The target is the NTF2 fold immunity protein of a polymorphic toxin system from Hymenobacter.

Target sequence: MRTKPGLQAVLLPDQATAVTVVEPLLFRIYGKDNIVRQRPYEAYLIDGFWYVSGTLPNGCDGGVFEIILNAKDSQVLQVTHGK

Starting nanobody, numbered sequentially along the chain: DVQLVESGGGLVHPGGSLRLSCAASGRTSSIRVMGWFRQAPGKDREFVAAILRRSGITYYADSVQGRFTISRDNDKNSVYLQMNSLKPEDTAVYYCAAIARVRDGGEPVLREYWGRGTQVTVSS

In silico complex, binder last:
Amino acid sequence: MRTKPGLQAVLLPDQATAVTVVEPLLFRIYGKDNIVRQRPYEAYLIDGFWYVSGTLPNGCDGGVFEIILNAKDSQVLQVTHGK
Amino acid sequence: DVQLVESGGGLVHPGGSLRLSCAASGRTSSIRVMGWFRQAPGKDREFVAAILRRSGITYYADSVQGRFTISRDNDKNSVYLQMNSLKPEDTAVYYCAAIARVRDGGEPVLREYWGRGTQVTVSS
């Protein structure tokens, strides 16, 4: 199916785009150093929605971010961080 | 890995209520999010509600906001969907879904899991 140009296209079509788009928002909310240490992020697309989370090494305490976005228009549906 | 089994579907009159349950088994500690989707005949499957396992934060589709409530019991590895003020438009097969972190070839990855679905029919 051919997509139309402009804002009607799926804005977050793959994992690389999704994980890149979330960083500016998360840096603003939770701090850049805090978010960067949670790389590599994990992401999964289910039924048009991206779930993205940070990771921590085994045995590390602390929380990670979780964010849910609409893949079509990048609307943030939920953002949270364990502390 | 993870298995999901829905229950609680049935036939109700408009304005009635139903409570759906979804029991997870297998590697349930790896579940990150659980939720409900639905599909009416001839229509695309649509999101209904989700709950994050760790935080308990919920999100709802606009069409069910205020009428449906998702909740969890982490000890029983279950989520529930309380459906109130049901309308004929809510008629659909309701599917439980989860995103879980599993190991594939030694590398952790996220995968989706789905139940078989349970029928909800709202009719006079």

All structures and outcomes here are computed predictions, not measurements, and real binding may differ.

The mutant R32K+R111Y is disfavored by the calculation relative to the starting design. In the starting nanobody, R32 in CDR1 forms a salt bridge with target E42, lies against target Y51 and hydrogen-bonds to target S53. Lysine keeps the charge but lacks the broad, flat guanidinium group that can serve several partners at once, and K32 holds no consistent contact. In CDR3, R111 only grazes target Y44, whereas Y111 rests on target D47 and hydrogen-bonds to it. The nanobody also docks differently, so the result cannot be assigned to either substitution alone. The starting sequence remains the working design.

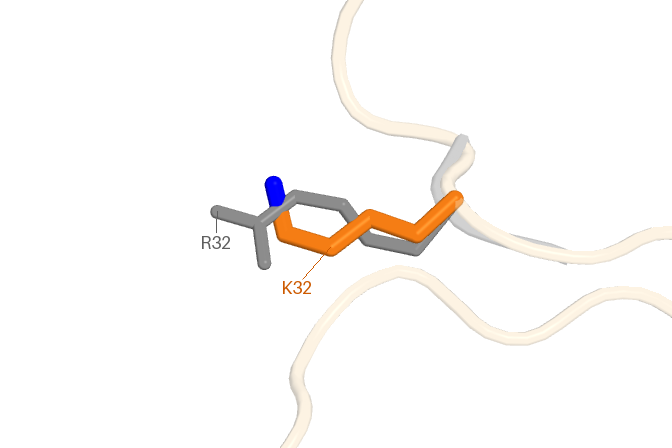
R32K, with the old binder laid onto the new pose, the old side chain in gray and the new in orange; target residues, blue in these close-ups, are too distant to be drawn here. Throughout, dashed lines are the polar contacts of just the one model drawn; only those that persist from model to model count as bonds in the text.

The calculation favors L52F+R111E, which becomes the working design. L52 in CDR2 makes only faint contact with target Y51, E66, I68 and T80. The larger phenylalanine ring settles against target Y51 and I68, aromatic and aliphatic partners that suit a nonpolar side chain. Binder position 111 reverses its charge but still only brushes target Y44. Elsewhere, binder R54 gains contact with target V64, and binder P108 with target P40 and Y41. The more visible local change is at position 52, but the substitutions arrive together and the gain belongs to the pair.

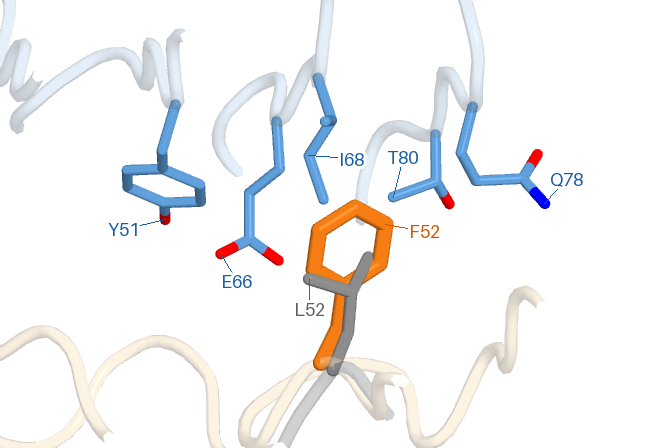
L52F with target Y51, E66, I68, Q78 and T80.

I99M+L110Y is strongly disfavored and is not kept. Both positions are in CDR3: I99 sits against target Y44 and I46, while L110 covers target E42, A43, Y44 and Y51. The substitutions put a longer, more flexible chain at 99 and a bulky ring with a hydroxyl at 110. The mutant has no reliably predicted binding mode, so there are no new contacts to compare. Either change could upset the fit of the loop against these target strands.

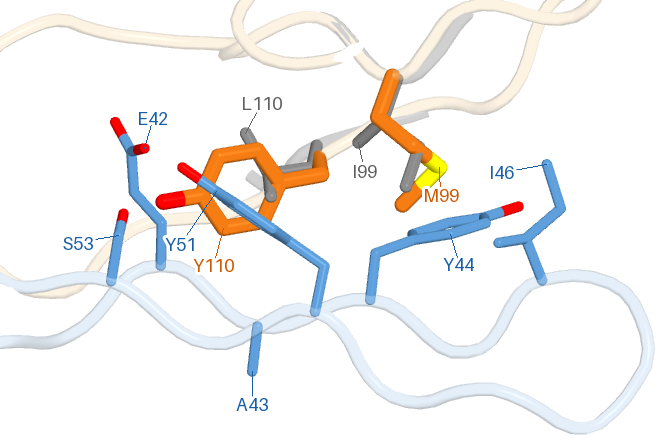
L110Y and I99M laid onto the earlier design's pose, with target E42, A43, Y44, I46, Y51 and S53.

On its own, L110R is also strongly disfavored by the calculation, and the working design keeps its leucine. The nanobody can no longer be placed on the target with confidence. Target E42 might look like a partner for arginine, but the rest of the site that L110 occupies consists of target A43 and the rings of Y44 and Y51. A long, charged side chain probably fits this largely nonpolar surface poorly.

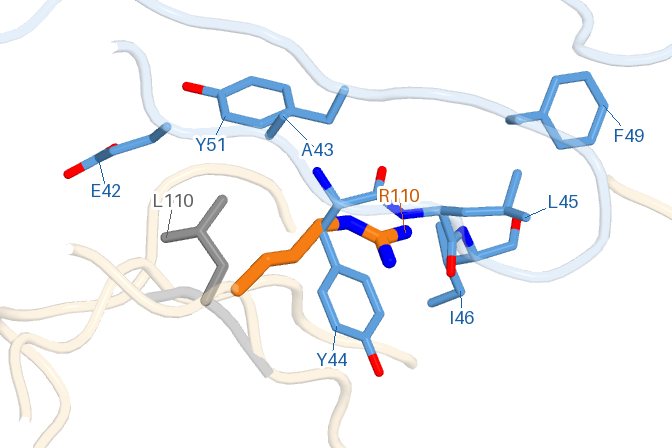
L110R laid onto the earlier design's pose, with target E42, A43, Y44, L45, I46, F49 and Y51.

With S55K, the calculation turns sharply against the design, and the substitution is dropped. S55 in CDR2 lies at the margin of the interface, just reaching target E66 and T80. A lysine could in principle pair with that glutamate, yet no dependable complex emerges. The slight contacts of the serine do not explain so large an effect. The loop may need a small residue here, or may tolerate poorly another positive charge beside binder R53 and R54.

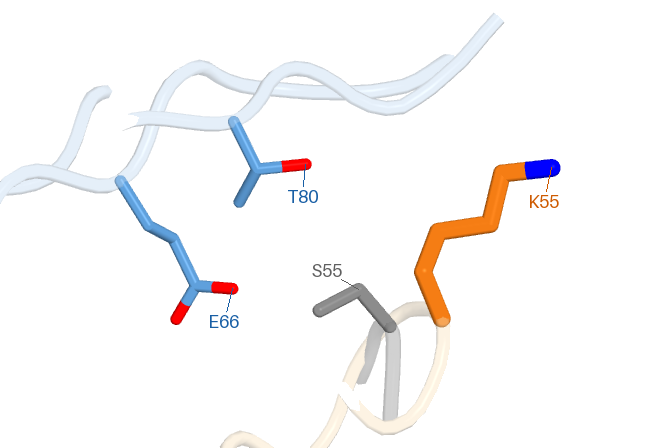
S55K laid onto the earlier design's pose, with target E66 and T80.

E112G is favored and is carried into the working design. E112, near the end of CDR3, lies against target Y44 and hydrogen-bonds to it. Glycine has no side chain, but it still forms a hydrogen bond to target Y44 through its backbone. Other contacts shift as well: binder W114 now meets target D47, and binder R32 hydrogen-bonds to target S53. The salt bridges from binder R32 to target E42 and from binder R54 to target E66 disappear, as does the contact of R54 with target V64. Removing a carboxylate near the acidic target D47 may help, or glycine may let the loop seat more comfortably. Evidently the predicted interface can improve while giving up salt bridges.

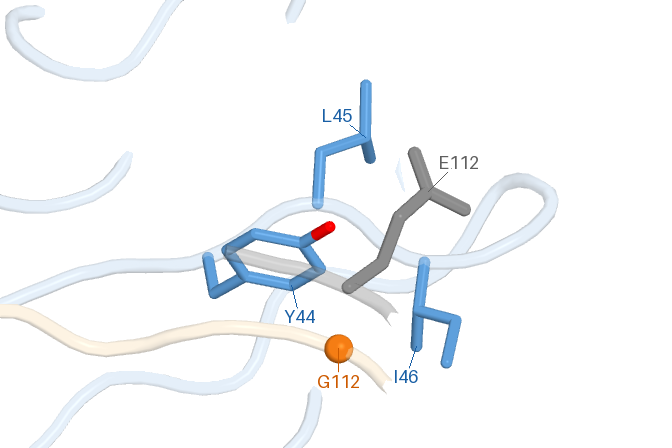
E112G with target Y44, L45 and I46.

The mutant L110V is heavily disfavored, leaving the working design unchanged. Valine is nonpolar like leucine, but the contacts of binder L110 with target E42, A43, Y44 and Y51 give way to an uncertain placement of the whole nanobody. Valine is one carbon shorter and branches next to the backbone, so it plausibly cannot fill the same space. Hydrophobicity alone does not appear to satisfy this site.

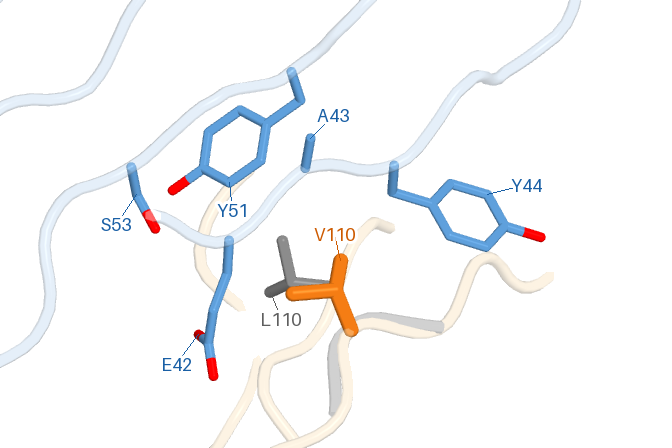
L110V laid onto the earlier design's pose, with target E42, A43, Y44, Y51 and S53.

L110I is likewise strongly disfavored by the calculation and is set aside. Isoleucine matches leucine in size and differs in branching at the beta carbon rather than the gamma carbon. Even so, no trustworthy docking is predicted. Taken with the arginine and valine mutants, this suggests that the patch formed by target E42, A43, Y44 and Y51, or the CDR3 conformation that reaches it, depends on the particular shape of leucine.

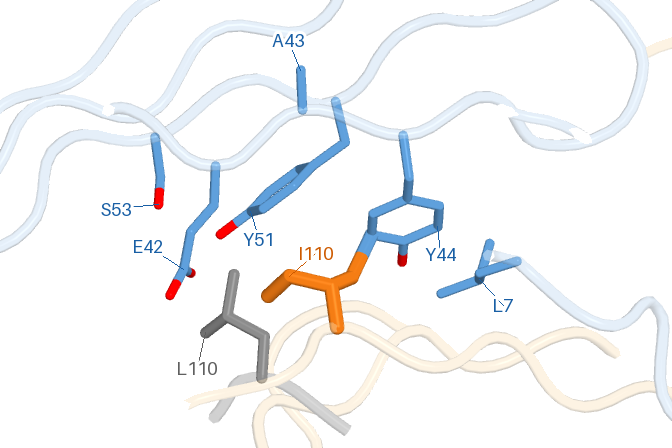
L110I with target L7, E42, A43, Y44, Y51 and S53.

The calculation disfavors Y59Q, so the tyrosine stays. Y59 in CDR2 rests on target L77. Glutamine retains that contact and adds a hydrogen bond to target Q78, which looks like a gain if only contacts are considered. However, a flexible polar chain is a poorer cover for leucine than an aromatic ring, and a hydrogen bond often does little more than replace one made with water. The nonpolar surface lost probably matters more than the bond added.

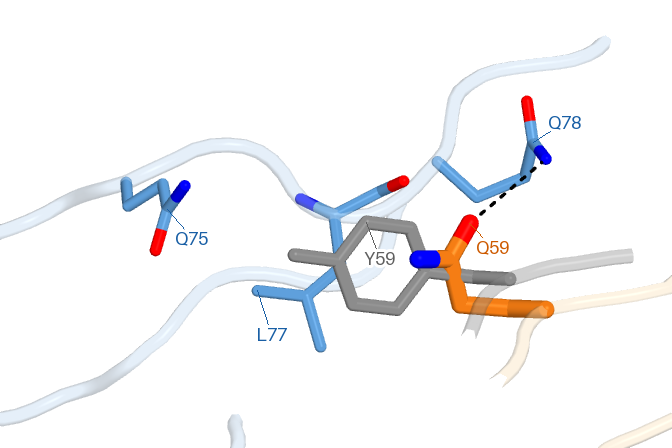
Y59Q with target Q75, L77 and Q78.

At the same position, Y59F is favored and joins the working design. Removing the hydroxyl leaves a fully nonpolar ring, which touches target I68 and Q78 in addition to L77. Binder framework residue F47 also comes onto target L77, and binder R32 gains a hydrogen bond to target Y51. The likely reading is that phenylalanine nestles into the hydrophobic patch of target I68 and L77 without a polar group to accommodate. That fits the predicted order at this position: phenylalanine, then tyrosine, then glutamine.

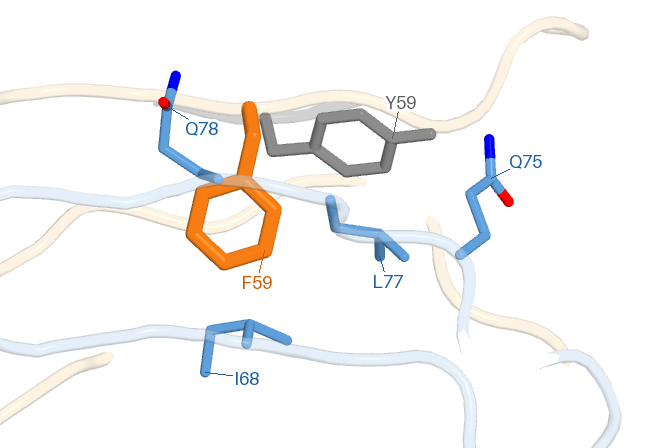
Y59F with target I68, Q75, L77 and Q78.

The reversion F52L is neither favored nor disfavored to any clear degree, and the working design retains F52. By now the phenylalanine lies snugly against target Y51, E66, I68, Q78 and T80, whereas leucine only skims the same residues. The binder loses the hydrogen bond from R32 to target Y51 and the one from the backbone of T58 to target Q78. In return, R32 recovers its salt bridge with target E42 and binder I57 touches target T80. These changes may offset one another. In this background the ring has no evident advantage, which cautions against crediting the earlier gain from L52F+R111E to phenylalanine alone.

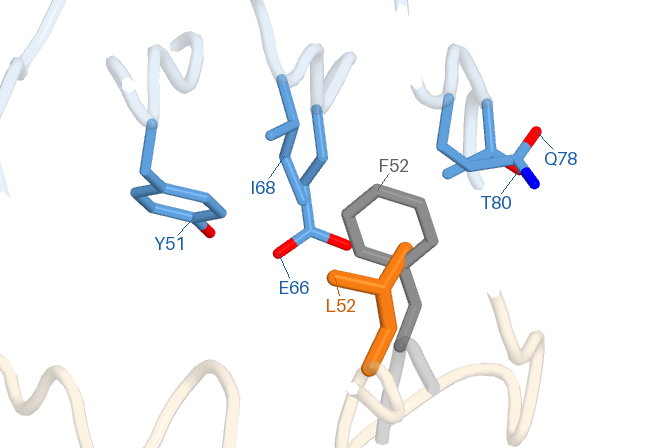
F52L with target Y51, E66, I68, Q78 and T80.

R101I+G112S is disfavored by a wide margin and is discarded. R101 in CDR3 lies along target E42 and forms the working design's only salt bridge to it, while binder G112 hydrogen-bonds to target Y44 through its backbone. Isoleucine cannot pair with the glutamate, and serine restricts the backbone more than glycine does. The mutant yields no convincing complex. Loss of the charge pair is a plausible cause, but neither substitution is tested separately.

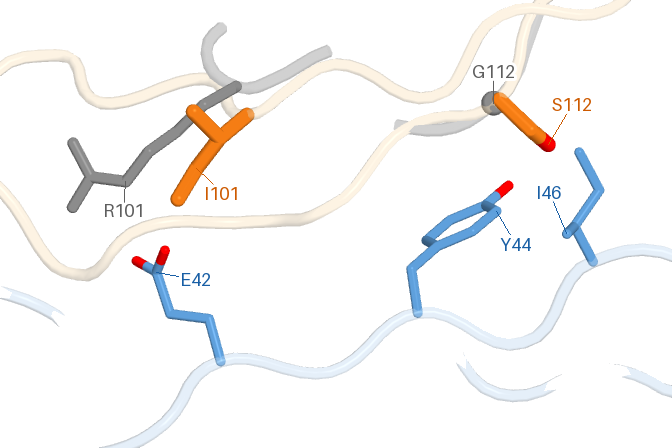
R101I and G112S laid onto the earlier design's pose, with target E42, Y44 and I46.

For I57Y the calculation is essentially neutral, so the isoleucine is kept. I57 in CDR2 contacts target Q78, and the larger tyrosine extends across both Q78 and T80. These polar strand residues probably offer a ring little nonpolar surface to bury. The position accepts more bulk, but the added contact brings no predicted benefit.

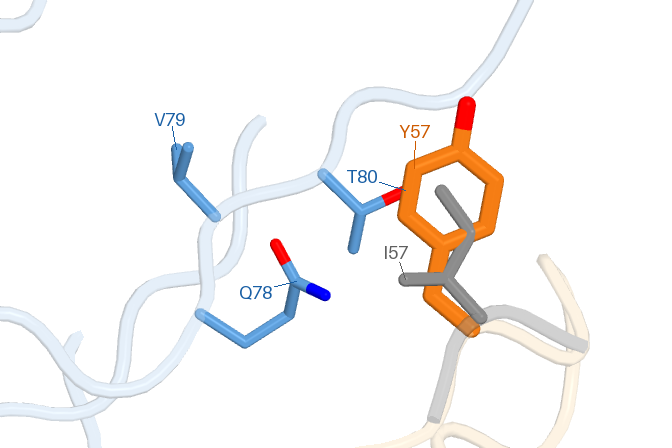
I57Y with target Q78, V79 and T80.

The calculation strongly disfavors I99M+P108K, and neither substitution is adopted. Binder I99 fits against target Y44, I46 and Y51, while P108, also in CDR3, has only a glancing contact with target E42. With both replaced, the position of the nanobody on the target becomes uncertain. Methionine may fill the hydrophobic site less well than the compact isoleucine, and losing proline may loosen the loop. Both mutants containing I99M fare very badly, but each carries another substitution, so the role of methionine remains unproven.

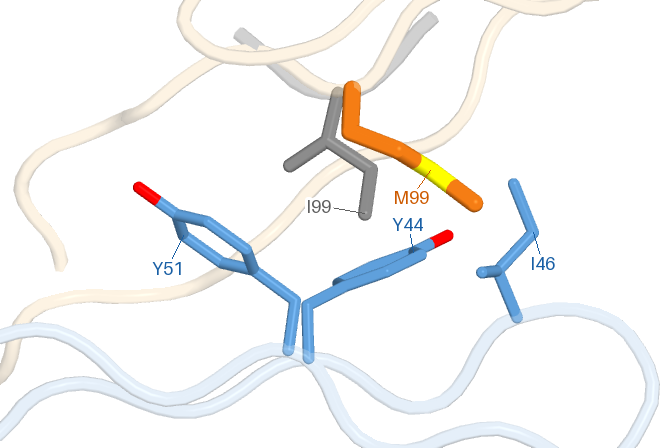
I99M laid onto the earlier design's pose, with target Y44, I46 and Y51.

F52N comes out disfavored and does not replace the working design. Asparagine trades the ring's broad contact with target Y51, E66, I68, Q78 and T80 for hydrogen bonds to E66 and Q78. Binder R54 regains its salt bridge with target E66, but binder F47 leaves target L77 and the backbone of binder T58 loses its bond to target Q78. As at position 59, new polar contacts seem not to compensate for uncovering nonpolar surface, here that of target Y51 and I68.

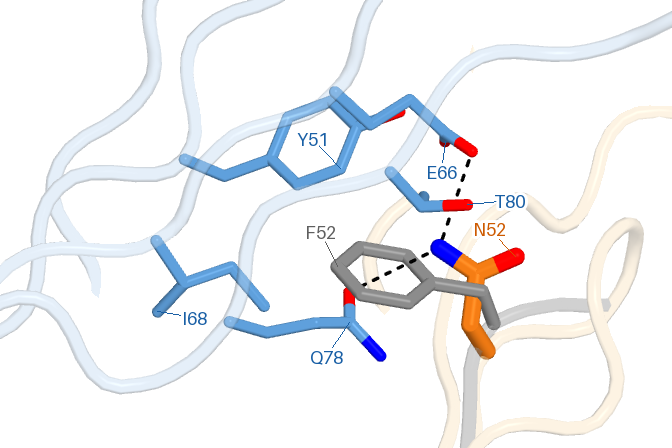
F52N with target Y51, E66, I68, Q78 and T80.

F52T is strongly disfavored by the calculation and is not retained. The short, beta-branched threonine reaches only target E66 and makes none of the hydrogen bonds seen with asparagine. Binder R32 loses its hydrogen bonds to target Y51 and S53, and the backbone bond from binder T58 to target Q78 goes too, with only a contact between binder I57 and target T80 gained. Across the mutants, position 52 appears to need a sizeable nonpolar side chain, which either phenylalanine or leucine supplies.

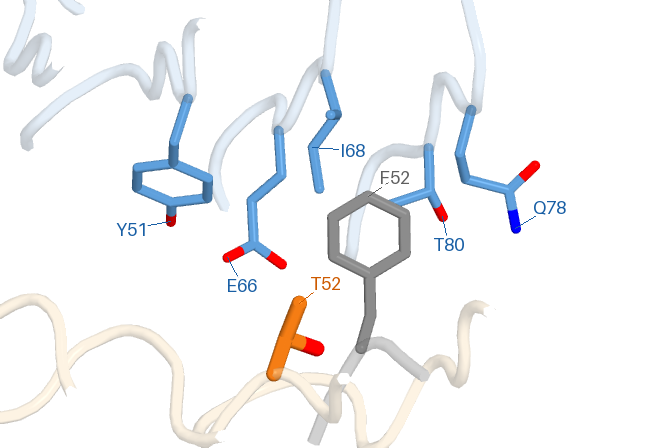
F52T with target Y51, E66, I68, Q78 and T80.

The best design overall is L52F+Y59F+R111E+E112G. The calculation favors it strongly over the starting nanobody and predicts its interface with confidence.

Final sequence: DVQLVESGGGLVHPGGSLRLSCAASGRTSSIRVMGWFRQAPGKDREFVAAIFRRSGITFYADSVQGRFTISRDNDKNSVYLQMNSLKPEDTAVYYCAAIARVRDGGEPVLEGYWGRGTQVTVSS

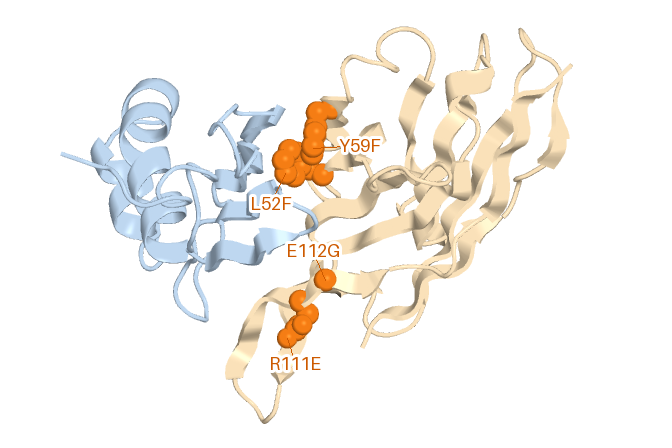
The final complex, with the target in pale blue, the binder in pale orange and the side chains that differ from the start as orange spheres.

Against this target, the predictions favor a binder that covers the nonpolar face of the strands with well-fitting side chains. In CDR3, leucine at 110 is the strictest requirement found, and it works alongside I99 over target Y44 and Y51, with I99 also reaching target I46. In CDR2, the preference is for phenylalanine at 59 over target I68 and L77, and for phenylalanine or leucine at 52 near target Y51 and I68. Position 57 accepts isoleucine or tyrosine. Framework residues F37, F47 and W114 extend the interface across target I46, D47, F49 and L77.

Polar contacts complete the predicted interface: binder R101 pairs with target E42, binder R45 pairs with target D47, and binder R32 hydrogen-bonds to target Y51 and S53. These arginines are sensible to retain, although none is tested alone. At binder position 112, glycine is preferred to glutamate and bonds to target Y44 through its backbone. The predictions argue against replacing L110 even with a close relative, against lysine at 55, and against exchanging nonpolar contact at 52 or 59 for smaller polar side chains, even when those add hydrogen bonds.